A tyrosine in an exposed loop marks this site on a Reelin domain-containing protein from leafhoppers (Cicadellidae), the target of a 63-residue minibinder. Every structure and outcome here is computed, not measured at the bench.

Target sequence: MTSVTNKAALWCALVHVVLSRPDGLPWPDSCESLSPGNNVPPQTGPMPFELSIDDNKITWDGCIYITIKGQEPEQFAGFMVQARDNKTGAVVGYFREADDVKLMNCFGKPENTAININYLPKDEVIMRWFPDNRYTGIVHIYATIAKDYMEQVYWLKQRTKPIKVTRSKDVFYE

Starting binder: GRSPFGPMTPEALQVNLEAYLDFRRDSDPDSPKNRRRIASQTAVLRRFLTAEEIAEARRRHRR

Structure prediction before any mutation:
Amino acid sequence: MTSVTNKAALWCALVHVVLSRPDGLPWPDSCESLSPGNNVPPQTGPMPFELSIDDNKITWDGCIYITIKGQEPEQFAGFMVQARDNKTGAVVGYFREADDVKLMNCFGKPENTAININYLPKDEVIMRWFPDNRYTGIVHIYATIAKDYMEQVYWLKQRTKPIKVTRSKDVFYE
Amino acid sequence: GRSPFGPMTPEALQVNLEAYLDFRRDSDPDSPKNRRRIASQTAVLRRFLTAEEIAEARRRHRR
């Protein structure tokens, strides 16, 4: 056995791992897939959490409250949430900071994706989504929700009922 | 296991520890729901920190 051969094999394996996105790091296409990009398949059965919205119709100057809640005693650690236009699939609108929520930018547009600010078990997270100014259309809220930081158990792209966004009567205040 | 949302780096651990300490300081201690959340969060931190390290962090956090 030669140490050079073992070191070369180790270097090739290390370089391969480095060139591959490591498990658990944000994958560049997570904005499109809502997947962590780690070779772990999502759960296929019903999630033990509820994803709900407070309304199914607003004007573009309103907002939607989105709740992720564990079915007691179930808790979740992480989430990634977007609103997407039902015709184009484009990520639209934006979020604001809230407890347990931080914001990220997808596709070069600001604050259009809400993610967990930490990995601690949570019982409930509430966030607000806002249409872009003058946006009209139909959106769905999509959420990927992870059970436990350490266990890699998650449910991919859970979807709400549609939300209709219509013209604001206050358009002259632009 | 691995987290689909990123590794528990020392920096991430610090963010999580601070969130835990803030919640523990600010939450109603008489709420069974809050006590359950604290217990669950403590269990996660114990995978990375000893009970004494957590207790010391709590002492420094109280003021």

That tyrosine is Y119. The binder's opening loop lies against it and against target P36, A146 and Y149. Helix 1 meets target N118 to L120, while helix 2 covers target P121 and reaches the acidic E72, D100 and D123.

## Variant 1

Does R2V+N16Y make the starting binder less effective?

Result: Yes, far less effective, by prediction. Originally, the backbone of loop residue R2 hydrogen-bonds to target Q152, and N16 in helix 1 bonds to the backbone of target Y119. The variant cannot be placed reliably, and neither mutation can be blamed alone.

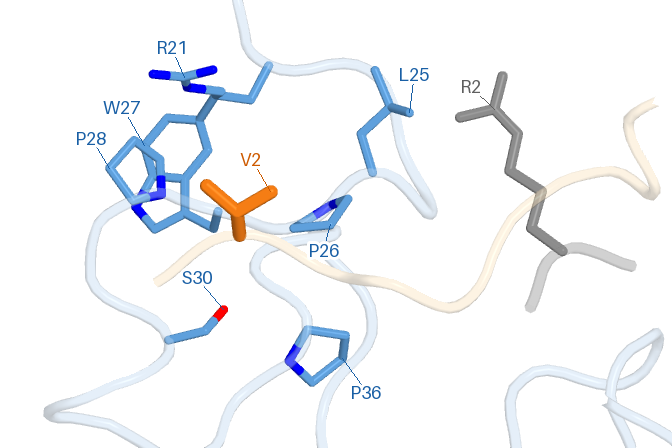
R2V laid onto the earlier pose, with the old side chain gray, the new one orange and target residues, including W27 and P36, blue. Each close-up shows one of several predicted models, with close polar atoms joined by dashes; some don't hold up in repeat predictions, and the text doesn't count them.

## Variant 2

What is the expected effect of V44Y on binding?

Result: It is expected to diminish binding. V44 in helix 2 rests on target P121. Tyrosine also reaches target L120, but the binder shifts, its R47 gaining a salt bridge to target D148 as its K33 leaves target D123. The ring may be too bulky for the original fit.

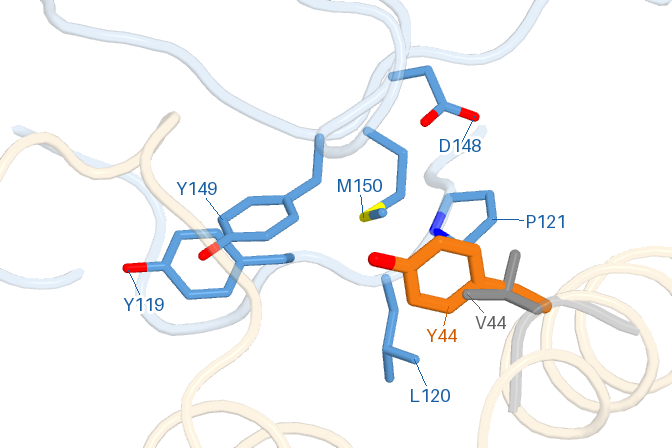
V44Y near target L120 and P121, with the old binder laid onto the new pose.

## Variant 3

Is the Y20F+R36L version a better binder than the best design so far?

Result: No, it is predicted to be poorer. Position 20 in helix 1 grazes target L120 either way. Leucine at 36 in helix 2 gives up salt bridges to target E72 and D123, although binder K33 and R37 now pair with D123. The lost charge is a plausible cause, but is not isolated.

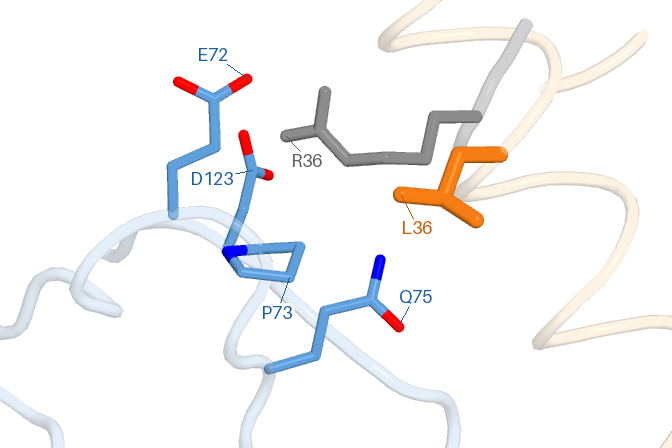
R36L beside target E72, P73, Q75 and D123.

## Variant 4

Any binding benefit from N16V?

Result: None; it is a large predicted liability. Asparagine nestles against target N118, Y119 and L120. Valine's side chain cannot replace its hydrogen bond to the Y119 backbone, which may be why no dependable pose emerges.

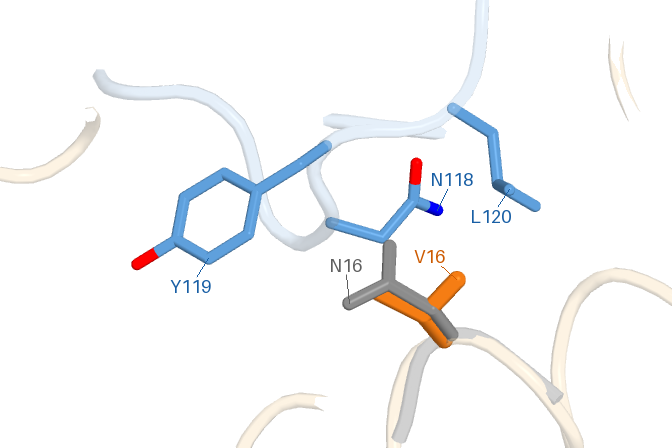
N16V laid onto the earlier pose beside target N118, Y119 and L120.

## Variant 5

Claim: N16I binds better than the best design so far. Agree or disagree?

Result: Disagree; it is predicted to bind far worse. Again the binder's placement is uncertain. Isoleucine, like valine, is nonpolar and branches near the backbone, apparently a poor substitute for the amide here.

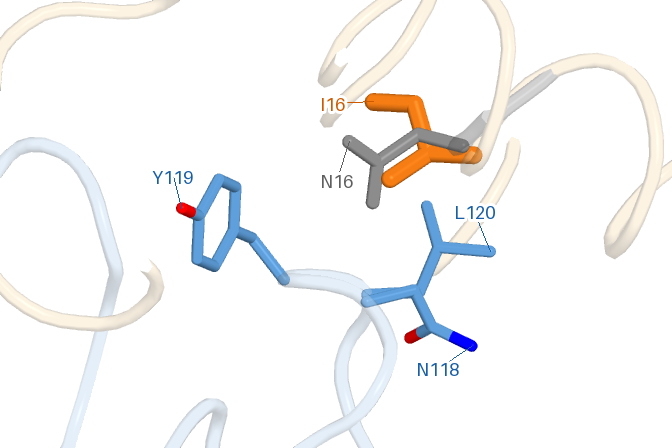
N16I laid onto the earlier pose beside target N118, Y119 and L120.

## Variant 6

Would Y20I be expected to raise or lower binding?

Result: Lower it sharply, in the prediction. Binder Y20 only brushes target L120, so contacts do not explain why the variant lacks a reliable pose. The ring might support the binder's own fold.

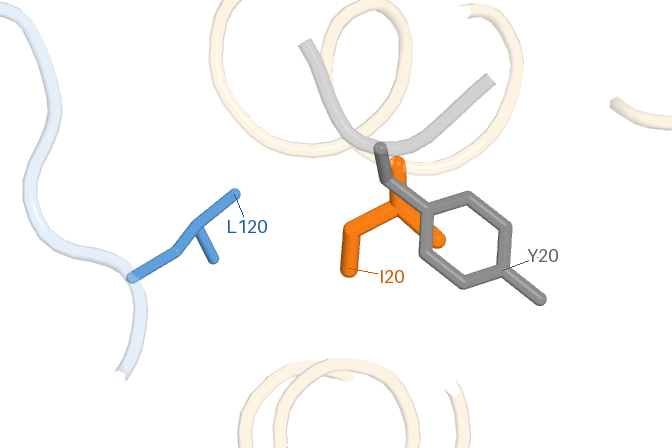
Y20I beside target L120.

## Variant 7

Does F5T render the binder less effective?

Result: No; it is predicted to be about equally effective. Loop residue F5 lies against target G78, F79 and A146, whereas threonine merely skims target M150. The binder shifts, bringing its P7 onto target Y119 and its V44 onto target Y149, perhaps offsetting the losses. The mutation is not kept.

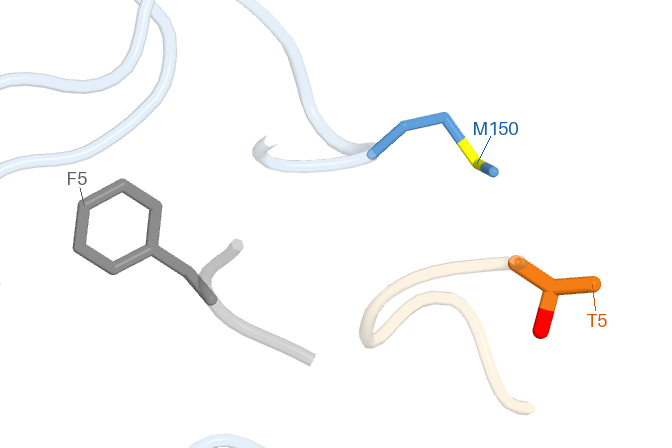
F5T near target M150, with the old binder laid onto the new pose.

## Variant 8

In short, how should N16M affect binding?

Result: It is expected to diminish binding. Methionine keeps the packing against target N118, Y119 and L120 but loses the hydrogen bond, and the shifted opening loop sheds contacts with target Q152 and Y149. Packing alone seems insufficient here.

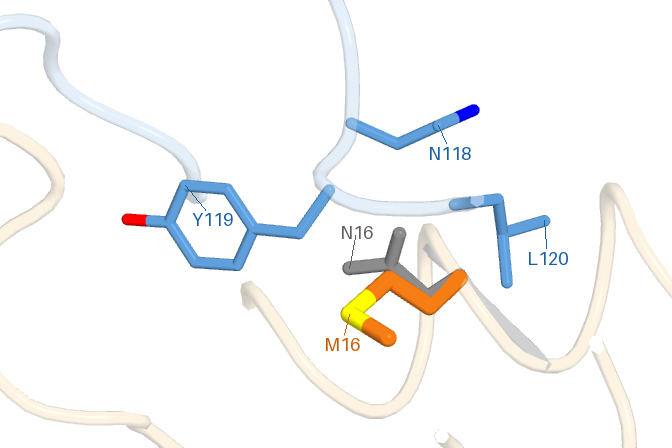
N16M near target N118, Y119 and L120, with the old binder laid onto the new pose.

## Variant 9

Is R2P+N16D a better binder than the best design so far?

Result: No, it is modelled as poorer. Aspartate still bonds to the target Y119 backbone but leaves N118, while proline loses the bond to target Q152 and the loop rearranges. Either the new charge or the stiffer loop could be responsible.

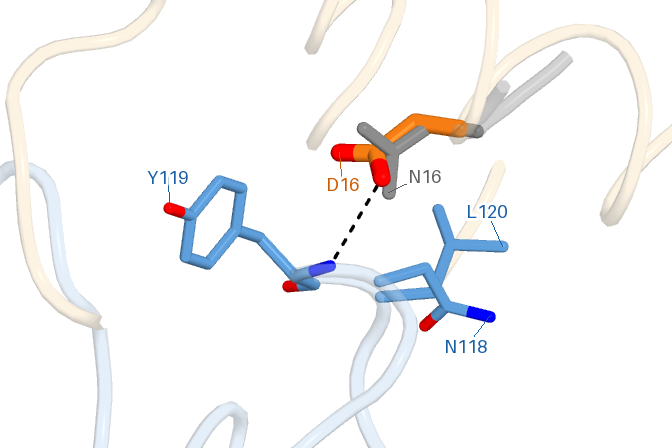
N16D beside target N118, Y119 and L120.

## Variant 10

Any binding benefit from R2T?

Result: Yes, a predicted benefit. The pose shifts, position 2 loses its backbone bond to target Q152 without finding a steady partner, and binder F5 leaves target F79. These losses do not explain the gain. R2T is carried forward as the best design so far.

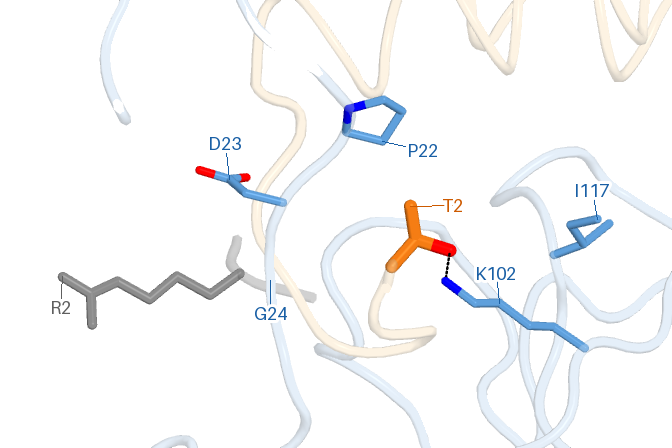
R2T near target D23, K102 and I117, with the old binder laid onto the new pose.

## Variant 11

Claim: adding T9N+E53Q improves on the best design so far. Agree or disagree?

Result: Disagree; computed binding is worse. Loop residue T9 rests on target D23, and E53 in helix 3 grazes target W11; neither replacement holds a lasting contact. The shifted pose gains hydrogen bonds elsewhere, so the cause is unclear.

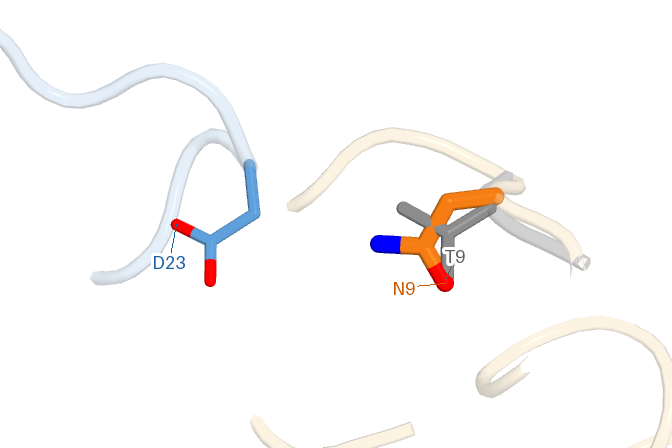
T9N beside target D23.

## Variant 12

Relative to the best design so far, would F5L raise or lower binding?

Result: It is expected to raise it. In the R2T design, F5 leans on target A146. Leucine instead meets target A77, G78, Y119 and Y149, and the backbones of binder L5 and P7 bond to Y119. A smaller, still hydrophobic side chain may let the loop settle better. F5L is kept alongside R2T.

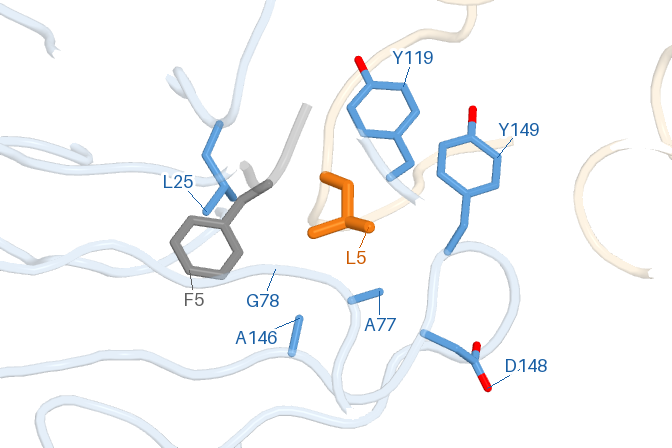
F5L among target A77, G78, Y119, A146 and Y149.

## Variant 13

Does M8Y+Q41M make the binder less effective?

Result: Yes, far less effective, as modelled. Loop residue M8 touches target Y119 and Y149 and bonds to Y149 through its backbone; tyrosine keeps only the Y149 packing. In helix 2, methionine loses Q41's packing on target P121 and its hydrogen bond to that backbone. The pose shifts, and either mutation could contribute.

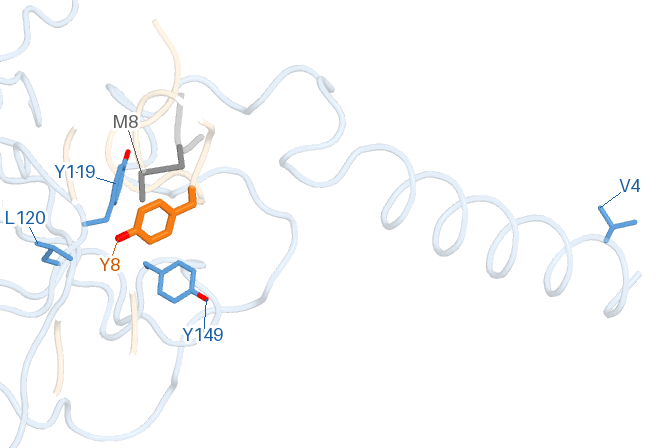
M8Y near target Y119, L120 and Y149.

## Variant 14

What effect on binding is expected from Q41E?

Result: It is expected to diminish binding greatly. Glutamate still sits against target L120 and P121, but the bond to the P121 backbone disappears. That is a likely cause, since glutamine can donate a hydrogen bond to a carbonyl and charged glutamate cannot.

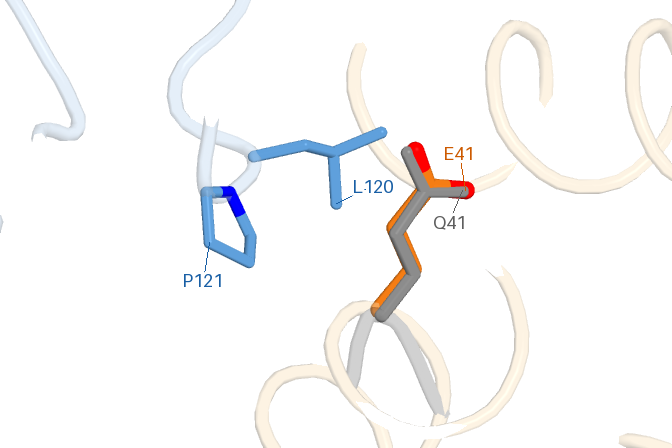
Q41E near target L120 and P121, with the old binder laid onto the new pose.

## Variant 15

Is the G1M+P4L version better than the best design so far?

Result: Yes, it is the better predicted binder. In the opening loop, leucine keeps proline's contacts with target P36 and A146 and adds Y154, while binder S3 leaves target Y149. Methionine just grazes target Q152, where glycine has no steady partner. The added packing may help, but the mutations are not tested separately. Both are kept.

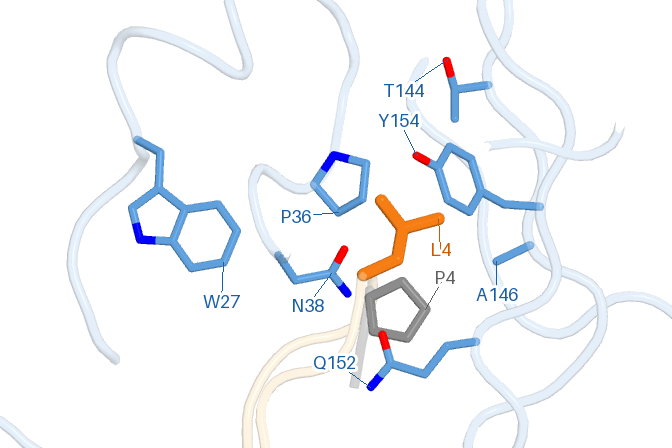
P4L among target P36, A146, Q152 and Y154.

## Variant 16

Any binding benefit from L5H?

Result: None; it is a large predicted liability. Histidine leaves target A77, Y119 and Y149 for N38 and E151, hydrogen-bonding to the latter. Binder G6, P7 and M8 lose their backbone bonds to those tyrosines, suggesting that the polar ring draws the loop out of place.

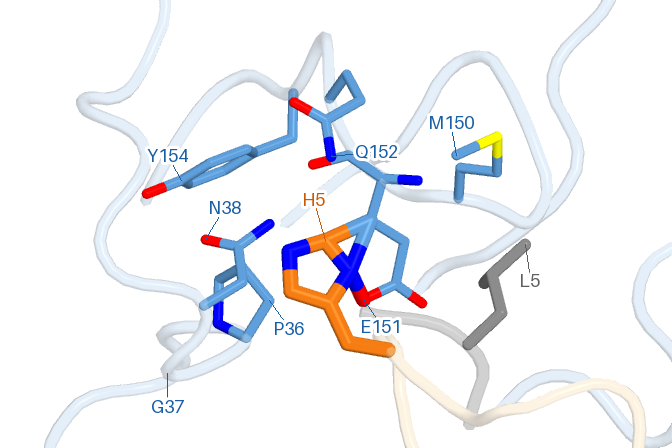
L5H near target N38, M150 and E151.

## What does this target want from a binder?

The best design overall is G1M+R2T+P4L+F5L, predicted to bind far better than the start, with a confidently modelled interface.

Final sequence: MTSLLGPMTPEALQVNLEAYLDFRRDSDPDSPKNRRRIASQTAVLRRFLTAEEIAEARRRHRR

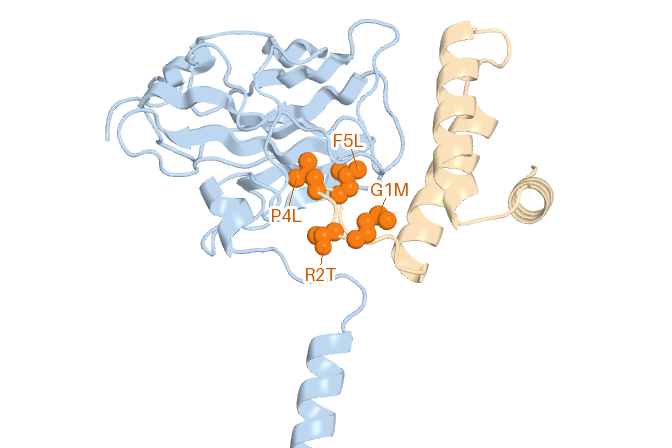
The final complex, with the target pale blue, the binder pale orange and the mutated side chains as orange spheres.

The predictions favor an opening loop whose backbone, from positions 5 to 8, hydrogen-bonds to target Y119 and Y149, with binder M8 against both rings. Leucine suits position 5, where threonine only matches phenylalanine and histidine fares badly. Leucine at 4, tested only with G1M, covers target P36, A146 and Y154. Threonine is preferred to arginine at 2, for unclear reasons.

On the helices, they favor neutral amides that bond to the target's backbone: binder N16 to Y119 and binder Q41 to P121. Binder R36 and R37 supply positive charge opposite target E72 and D100. The changes the predictions disfavor include nonpolar side chains at 16, glutamate at 41, isoleucine in place of the ring at 20, and a bulky tyrosine in place of the compact valine at 44.